# Designing a nanobody against phosphohistidine phosphatase

The target is a phosphohistidine phosphatase from Alteromonadaceae.

Target sequence: MYIFVMRHGEAAPSLQNDQQRPLNESGVAQAQQCGHWLESFSKRSKKPVSHAMVSPYLRTQQTFEHVSKITNIANVNENSDIVPNGNCQVMHYFIDQFAVKNNDLTGLLLVSHMPFVSYFIDEMCDIHTSKIFSTGTIVCLDYNVDESKGYIYDSFTPD

Starting nanobody, numbered sequentially rather than by an antibody scheme: QVKLEESGGGLVQAGGSLRLSCAASERASRILVMAWFRQAPGAEREFVAVIAWSTGTTYYADSVKGRFTISRDNAKVTVYLQMNNLKREDTAVYFCAVLLPGPRRSRGERNLYWGQGTQVTVSS

Structure prediction before any mutation:
């Protein structure tokens, strides 16, 4: 199955409440580019992004909002385990259980933050890239649920 | 080694309720997730419910959604499974499981530890 690991779009500077920092205009444009890339990927692979898990932070919620206007994602859940300091081992376990119980899962989108997204791809692939995601970057994993392991299949970085 | 003490199983009539408990002999700060699985006679062990310890995020098997609720008590280091509107097909040995931190094991293995199981029997 494909797992799309996305960092939120560019956000306004933090003044007082980091969780409520909204996307700026560049971040909205990034999310829209990501939506088009995901739609194109789904058409080429013939596998839709069927499910999404989105961090509760405003910037990740807004990123997903703009993505979902372009590529339809039928099943969406807010997920507090993919916040900036989330635990990748917890999410690895959850995704494996989620994949076993959901036969209609064809593709999963995570909308999250640095450093989580960097640690997460290394955990899922058993590698040590320490990849730095710029805002709006998507990394696509080709993930084998039976082996509980994936590899980096593709990536996209918006302008 | 972590110890898991399961309790609350028994015999119940269809439509009835039971509450399972599982206390872990581990510090709450080391627990990543706790989960319930079940195994009916002649069947493979199947997932029932899971809770992320720090956040309280939950997931359920489709067969138990809306009838079962997983919850935790952080101070008692205990996970619960409230089972309502029980059906005959819910008859199984229910196993508590805990995921602890540790290096990734190959081929999907985890630092997952199991209780001994508690029998739930739903009669007509």
């Amino acid at each position: 199955m494909y797992i799309f690991v996305m960092r939120h779009g560019e956000a306004a500077p933090s003044l007082q409440n980091d969780q409520q920092r909204p996307l700026n205009e560049s971040g909205v444009a990034q999310a829209q580019q990501c939506g088009h890339w995901l739609e194109s990927f789904s058409k080429r692979s013939k596998k839709p992004v069927s499910h999404a898990m989105v961090s509760p932070y405003l910037r990740t919620q807004q990123t997903f909002e703009h993505v979902s206007k372009i590529t339809n994602i039928a099943n969406v859940n807010e997920n507090s385990d993919i916040v900036p300091n989330g635990n990748c081992q917890v999410m690895h376990y959850f995704i494996d259980q989620f994949a076993v119980k959901n036969n209609d899962l064809t593709g999963l989108l995570l909308v999250s933050h640095m450093p989580f997204v960097s640690y997460f791809i290394d955990e899922m692939c058993d590698i040590h890239t320490s990849k730095i995601f710029s805002t709006g970057t998507i990394v696509c994993l080709d993930y084998n649920v039976d082996e509980s392991k994936g590899y980096i299949y593709d990536s996209f970085t918006p302008d | 080694q972590v110890k898991l003490e399961e309790s609350g199983g028994g015999l119940v009539q269809a439509g009835g309720s039971l509450r399972l408990s599982c206390a872990a002999s581990e510090r709450a700060s080391r627990i990543l997730v706790m989960a319930w699985f079940r195994q009916a006679p002649g069947a493979e062990r199947e997932f029932v419910a899971v809770i992320a310890w720090s956040t309280g995020t939950t997931y359920y098997a489709d067969s138990v959604k809306g009838r079962f609720t997983i919850s935790r008590d952080n101070a008692k280091v205990t996970v619960y499974l409230q089972m309502n509107n029980l059906k005959r097909e819910d008859t199984a040995v229910y196993f508590c499981a805990v995921l602890l931190p540790g290096p990734r094991r190959s081929r999907g293995e985890r630092n997952l530890y199991w209780g001994q199981g508690t029998q739930v029997t739903v009669s007509s």

Every structure and binding outcome here comes from computational prediction, not from measurement.

## 1. Threonine 55 to valine

Binder Thr55, in CDR2, rests against target Ser80 and Asp81 and hydrogen bonds to the aspartate. When valine is introduced here, predicted binding declines sharply, so the starting design remains our template, the best design so far.

No reliable complex emerges. Valine has threonine's shape but a methyl in place of its hydroxyl, which suggests that the hydrogen bond matters.

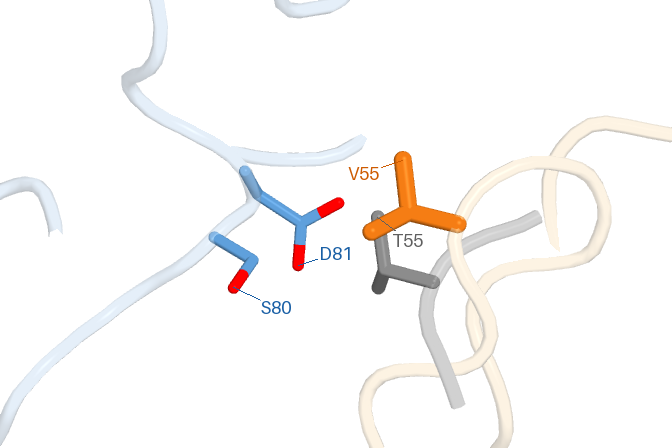
Threonine 55 to valine, with the old side chain in gray, the new one in orange, and target Ser80 and Asp81 in blue. These views use one predicted model apiece and draw its polar contacts as dashes; the discussion ignores those that don't recur across predictions.

## 2. Leucine 112 to phenylalanine

In CDR3, binder Leu112 lies against target Tyr93. Phenylalanine leaves the binder's predicted hold looser than the template's, and is not kept.

The candidate's placement is uncertain, but a rigid ring may fit beside the tyrosine less easily than an aliphatic chain does.

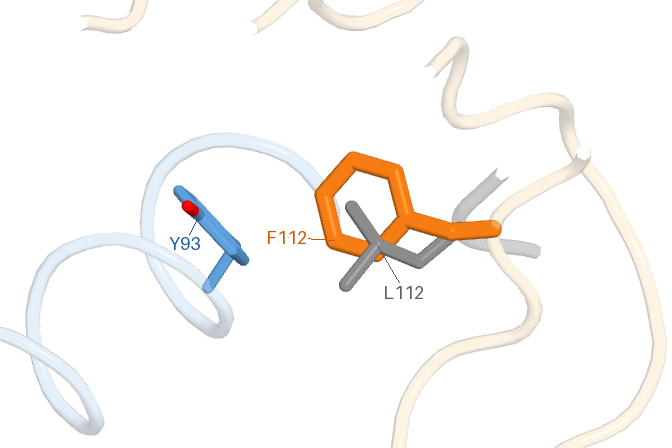
Leucine 112 to phenylalanine, beside target Tyr93.

## 3. Arginine 107 to tyrosine

Binder Arg107, also in CDR3, only grazes target Glu147. The tyrosine substitution is roughly neutral for predicted affinity, and the template keeps arginine.

The ring settles against target Asp146 and Glu147, and binder Arg104 gains contact with target Asp126. Added contacts need not make a better design.

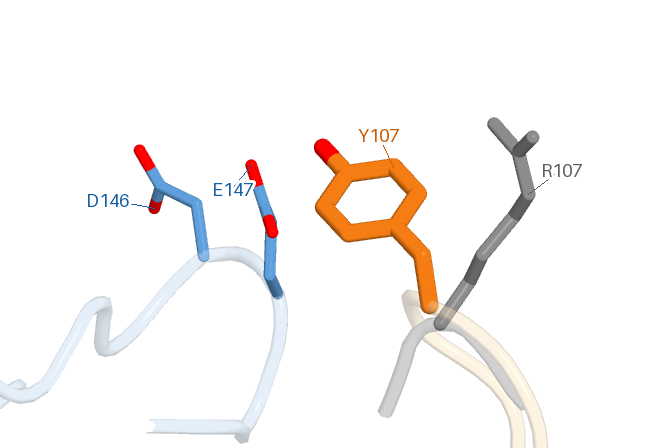
Arginine 107 to tyrosine, with target Asp146 and Glu147.

## 4. Arginine 110 to histidine

Arg110 in the binder's CDR3 leans on target Tyr93, forms a salt bridge with Asp96 and hydrogen bonds to Ser148. When histidine takes its place, predicted binding improves, and this candidate becomes the template.

His110 stays against target Tyr93, hydrogen bonds to Asp96 and adds packing with His92. A compact polar ring may suit this helical surface well enough to outweigh losing the salt bridge and the bond to the serine.

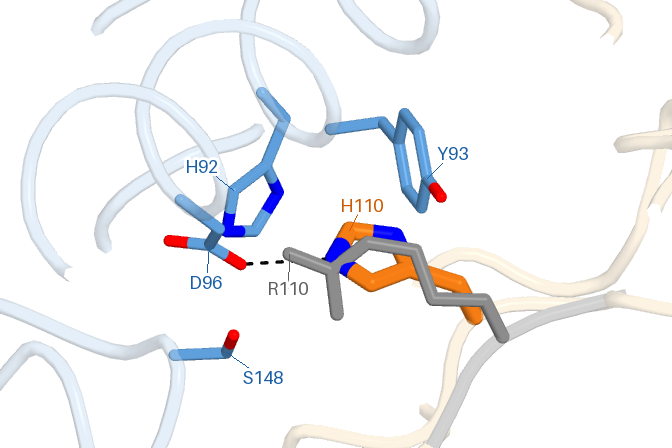
Arginine 110 to histidine, among target His92, Tyr93, Asp96 and Ser148.

## 5. Valine 50 to isoleucine, tyrosine 59 to histidine

Both mutations fall in CDR2. Binder Val50 touches target Tyr93 and Phe94, while binder Tyr59 meets target Gln97 and Phe98 and hydrogen bonds to Asn102. The pair leaves the modelled hold much tighter, and both enter the template.

Ile50 extends its contacts to target Gln97, and His59 sits against target Phe94 and Phe98. Elsewhere, binder Arg104 gains a salt bridge to target Glu123, and binder Phe47 loses target Lys101. A larger aliphatic group and a smaller ring may together fit the aromatic patch better, though this candidate cannot separate their effects.

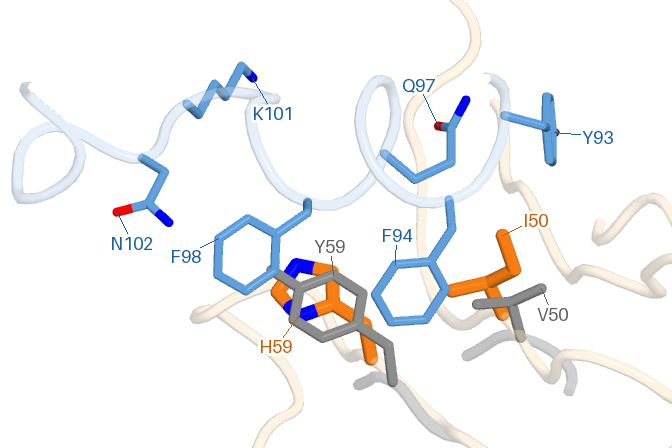
Valine 50 to isoleucine and tyrosine 59 to histidine, facing target Tyr93, Phe94, Gln97 and Phe98.

## 6. Threonine 55 to glutamate, proline 101 to leucine, arginine 105 to methionine

Binder Thr55 touches target Ser80 and bonds to Asp81. In CDR3, Pro101 brushes target Gln89, and Arg105 has no consistent partner. These substitutions greatly reduce predicted affinity and are dropped.

The binder cannot be placed with confidence. Glutamate may be repelled by target Asp81, and losing proline may loosen the loop, but no single mutation can be blamed.

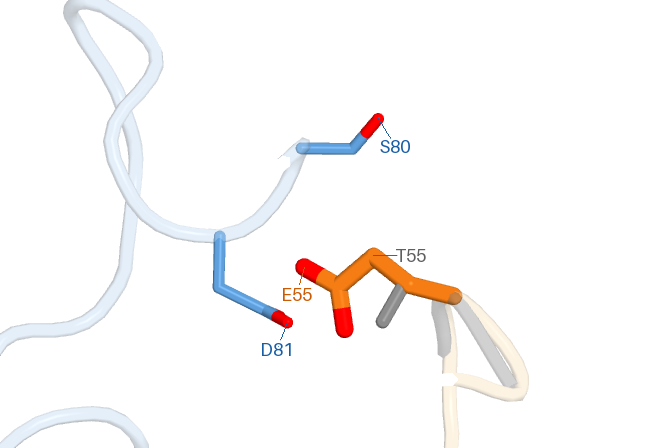
Threonine 55 to glutamate, overlaid on the template's pose near target Ser80 and Asp81.

## 7. Leucine 32 to valine, valine 33 to methionine, isoleucine 50 to glutamine

In CDR1, binder Leu32 contacts target Val90, and binder Val33 contacts target Val90 and Tyr93. Binder Ile50 covers target Tyr93, Phe94 and Gln97. When all three mutations are introduced, predicted binding declines steeply, and the template stands.

There is no dependable structure to inspect. Reshaping two hydrophobic contacts while making another polar plausibly spoils the fit to the helix.

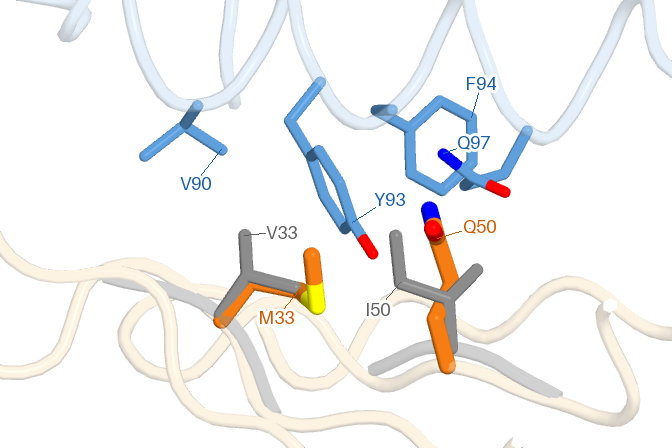
Valine 33 to methionine and isoleucine 50 to glutamine, overlaid on the template's pose with target Val90, Tyr93, Phe94 and Gln97.

## 8. Serine 54 to glutamate

Ser54 in the binder's CDR2 makes only glancing contact with target Asp81. Glutamate leaves the predicted hold tighter and is carried forward.

Glu54 has no steady partner on the target, so the contacts do not explain this gain.

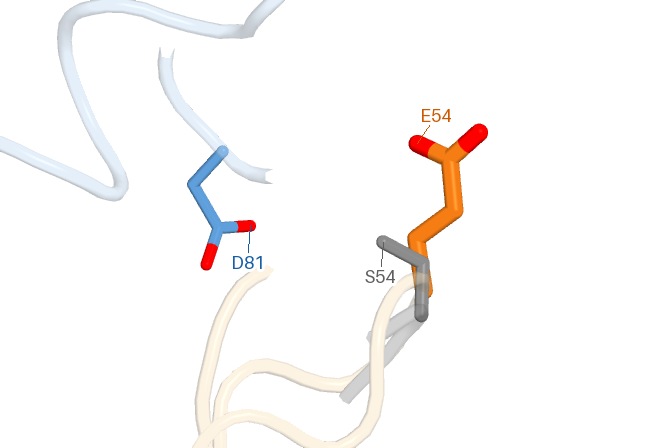
Serine 54 to glutamate, with target Asp81.

## 9. Valine 33 to proline, alanine 52 to valine, leucine 112 to isoleucine

Binder Val33 meets target Val90 and Tyr93, Ala52 in CDR2 skims target Asp81 and Val90, and binder Leu112 adjoins target Tyr93. The substitutions strongly reduce computed affinity, and none is kept.

No convincing binding mode appears. Proline may distort CDR1, or valine may crowd position 52, but the effects are entangled.

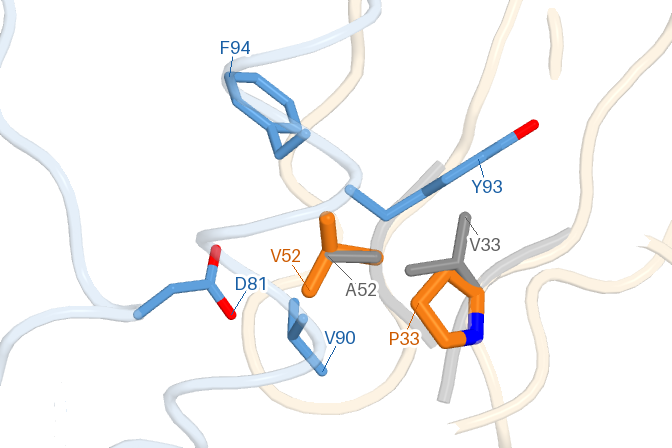
Valine 33 to proline and alanine 52 to valine, overlaid on the template's pose with target Asp81, Val90, Tyr93 and Phe94.

## 10. Leucine 32 to isoleucine

Binder Leu32 nestles against target Gln89 and Val90. When its isomer isoleucine is introduced, predicted binding falls sharply, so leucine stays.

The complex is no longer reliably modelled. Since size and hydrophobicity hardly change, shape is the likely cause: isoleucine branches at the beta carbon, closer to the backbone.

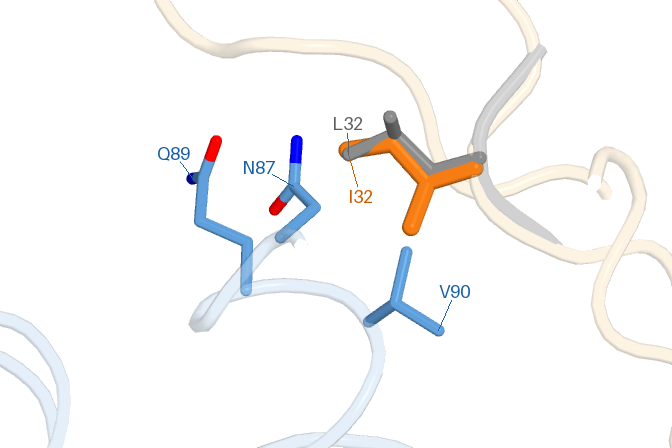
Leucine 32 to isoleucine, overlaid on the template's pose beside target Asn87, Gln89 and Val90.

## 11. Alanine 52 to tyrosine

Binder Ala52 just reaches target Asp81 and Val90. Tyrosine leaves the predicted hold far looser and is rejected.

The candidate finds no well-defined position, probably because the ring is too large for the space. A light contact does not imply room to grow.

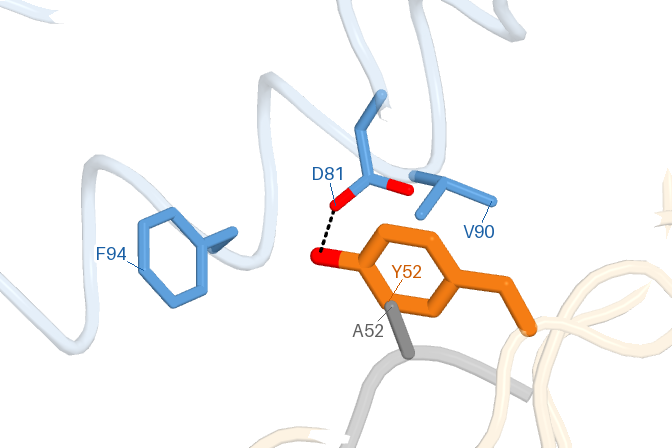
Alanine 52 to tyrosine, with target Asp81, Val90 and Phe94.

## 12. Isoleucine 50 to leucine, alanine 52 to serine, leucine 112 to isoleucine

Binder Ile50 lies on target Tyr93, Phe94 and Gln97, binder Ala52 grazes target Asp81 and Val90, and binder Leu112 touches target Tyr93. These substitutions enhance predicted affinity, giving a new template.

Leu50 and Ile112 keep their predecessors' partners. Ser52 adds a hydrogen bond to target Asp81, and binder His59 gains contact with target Gln97. A small hydroxyl donor beside the carboxylate is an attractive explanation, although serine is not tested alone. Ile112 also appears in candidate 9, which suggests that the other mutations caused that loss.

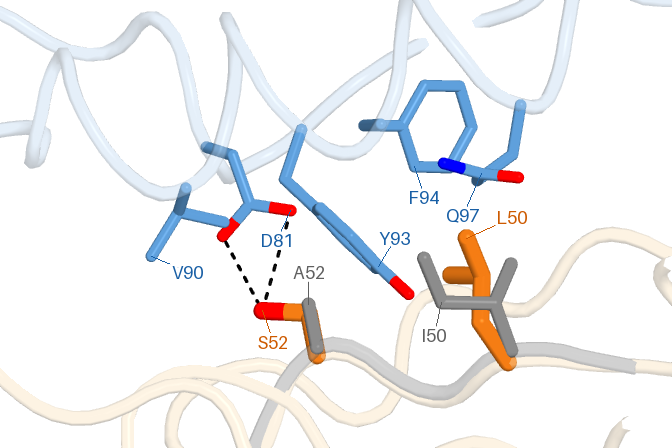
Isoleucine 50 to leucine and alanine 52 to serine, with target Asp81, Val90, Tyr93, Phe94 and Gln97.

## 13. Serine 52 to glycine, threonine 55 to histidine

Binder Ser52 and Thr55 both hydrogen bond to target Asp81, and Thr55 also touches target Ser80. When glycine and histidine replace them, predicted binding declines, and the template is unchanged.

Gly52 makes no lasting contact. His55 lies against both target residues but bonds to the backbone of Ser80. That bond apparently cannot make up for those lost to the carboxylate.

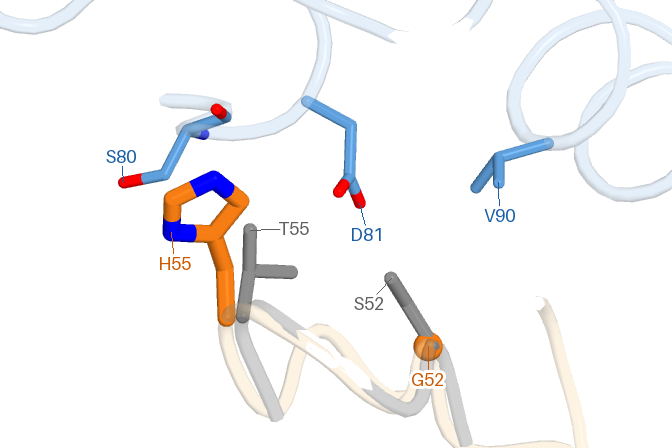
Serine 52 to glycine and threonine 55 to histidine, near target Ser80, Asp81 and Val90.

## 14. Leucine 32 to threonine

We return to binder Leu32, against target Gln89 and Val90. Threonine leaves the modelled hold much looser, and leucine is retained.

No trustworthy complex results. Threonine is shorter and more polar, and it is beta-branched like the isoleucine and valine tried here. The site seems to need leucine's shape.

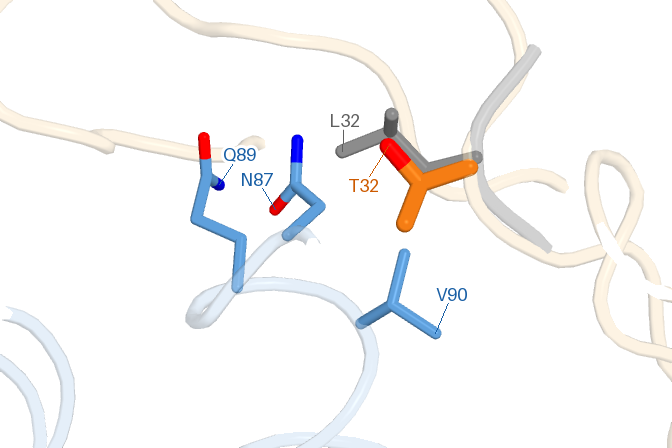
Leucine 32 to threonine, overlaid on the template's pose beside target Asn87, Gln89 and Val90.

## 15. Alanine 35 to tyrosine, proline 101 to glutamate

Binder Ala35, in CDR1, lightly touches target Tyr93, as binder Pro101 does target Gln89. The substitutions greatly reduce expected affinity and are discarded.

With the binding mode unresolved, we can only infer that tyrosine crowds the interface, that CDR3 needs proline's rigidity, or both.

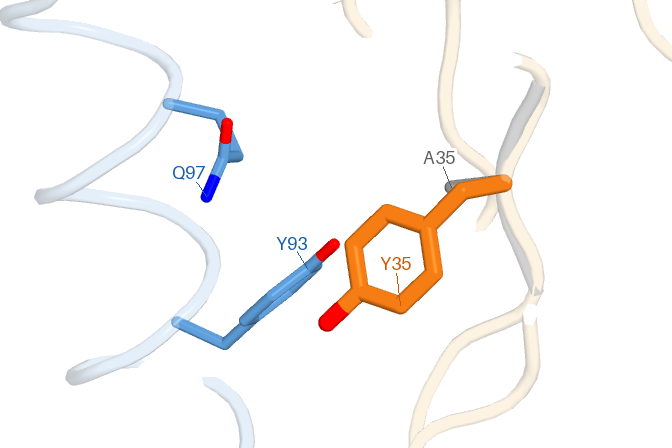
Alanine 35 to tyrosine, overlaid on the template's pose near target Tyr93 and Gln97.

## 16. Glycine 102 to asparagine, arginine 107 to lysine, isoleucine 112 to tyrosine

In the binder's CDR3, the backbone of Gly102 hydrogen bonds to target Gln89, Arg107 brushes target Glu147, and Ile112 rests on target Tyr93. When these mutations are introduced, predicted binding declines severely, and we keep the template.

The candidate has no secure placement. Tyrosine recalls the unfavorable ring of candidate 2, and asparagine may restrict a backbone shape that glycine allows, but neither effect is isolated.

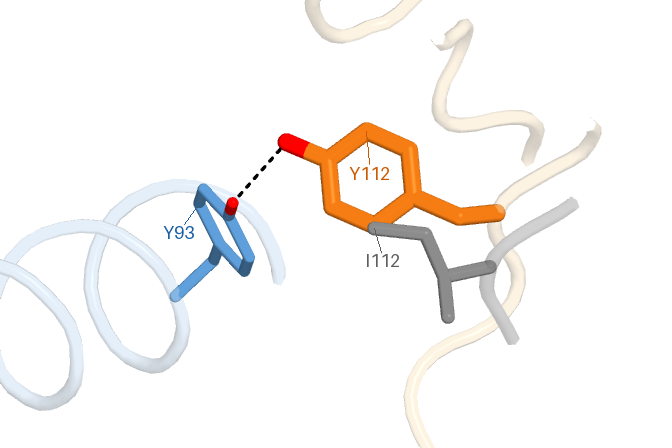
Isoleucine 112 to tyrosine, beside target Tyr93.

## 17. Leucine 50 to tyrosine, threonine 57 to valine, isoleucine 112 to lysine

Binder Leu50 contacts target Tyr93, Phe94 and Gln97. Thr57, in CDR2, bonds to target Asp81 and touches Phe94, while binder Ile112 meets target Tyr93. The mutations leave the predicted hold far looser and are not adopted.

Tyr50 keeps the same partners, but Val57 only skims target Ser80 and Asp81, and Lys112 has no stable contact. Binder Thr55 loses its packing with target Ser80 and Asp81, and binder His59 loses target Gln97. Added bulk and a missing hydroxyl may together displace CDR2, while charged lysine probably suits the aromatic surface poorly.

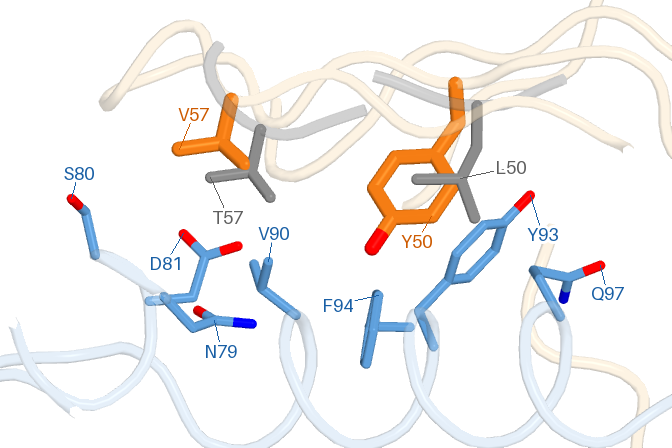
Leucine 50 to tyrosine and threonine 57 to valine, with target Ser80, Asp81, Tyr93, Phe94 and Gln97.

## 18. Histidine 59 to tyrosine

Binder His59 sits against target Phe94, Gln97 and Phe98. Substituting the original tyrosine reduces predicted affinity, so histidine stays.

Tyr59 hydrogen bonds to target Asn79 and Asp81 but packs only with Phe94. Binder Phe37 gains target Gln97, and binder Glu44 forms a salt bridge with target Lys101. However, binder Leu32 loses target Val90, and binder Thr57 loses target Phe94. The lost packing seems to outweigh the new contacts, which hints that histidine also helped in candidate 5.

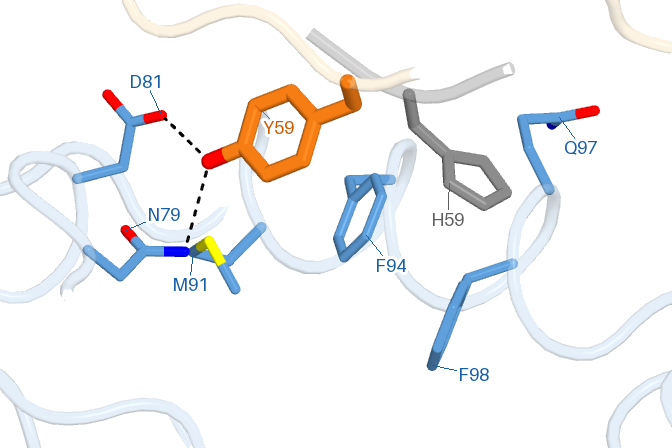
Histidine 59 to tyrosine, with target Asn79, Asp81, Phe94, Gln97 and Phe98.

## What this target wants from a binder

The best design is candidate 12, predicted to bind far better than the start. It differs from the starting nanobody by carrying Leu50, Ser52, Glu54, His59, His110 and Ile112.

Final sequence: QVKLEESGGGLVQAGGSLRLSCAASERASRILVMAWFRQAPGAEREFVALISWETGTTHYADSVKGRFTISRDNAKVTVYLQMNNLKREDTAVYFCAVLLPGPRRSRGEHNIYWGQGTQVTVSS

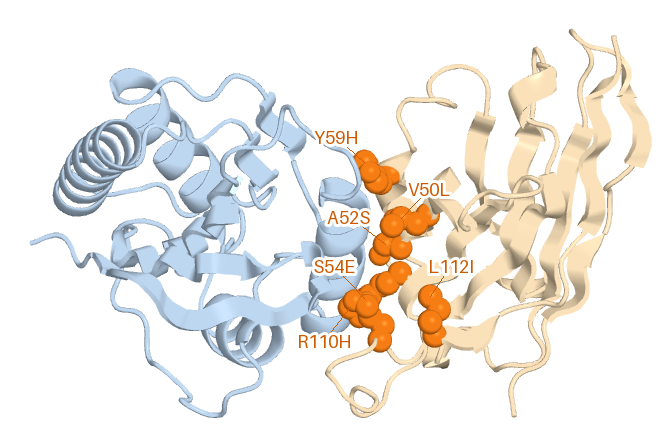
The final complex, with the target in pale blue, the binder in pale orange and the side chains that differ from the start as orange spheres.

The predictions favor closely fitted aliphatic side chains against the target helix bearing Val90, Tyr93 and Phe94. On the binder, these are Leu32, Val33, Leu99, and leucine or isoleucine at 50 and 112. Histidine is preferred to tyrosine at binder position 59, beside target Phe94 and Phe98, and to arginine at 110, beside target His92 and Asp96.

Around target Asp81, the predictions favor small hydroxyl donors, supplied by binder Ser52, Thr55 and Thr57. In CDR3, the Gly102 backbone bonds to target Gln89, and binder Arg104 forms salt bridges with target Glu123 and Asp126, though neither position is tested alone. Binder Glu54 is favored without an evident contact.

The predictions argue against beta-branching at binder position 32, bulky rings at 52 and 112, and removing the hydroxyl at 55. Replacing binder Val33, Ala35, Thr57, Pro101 or Gly102 also looks risky, but that evidence comes only from combined mutations.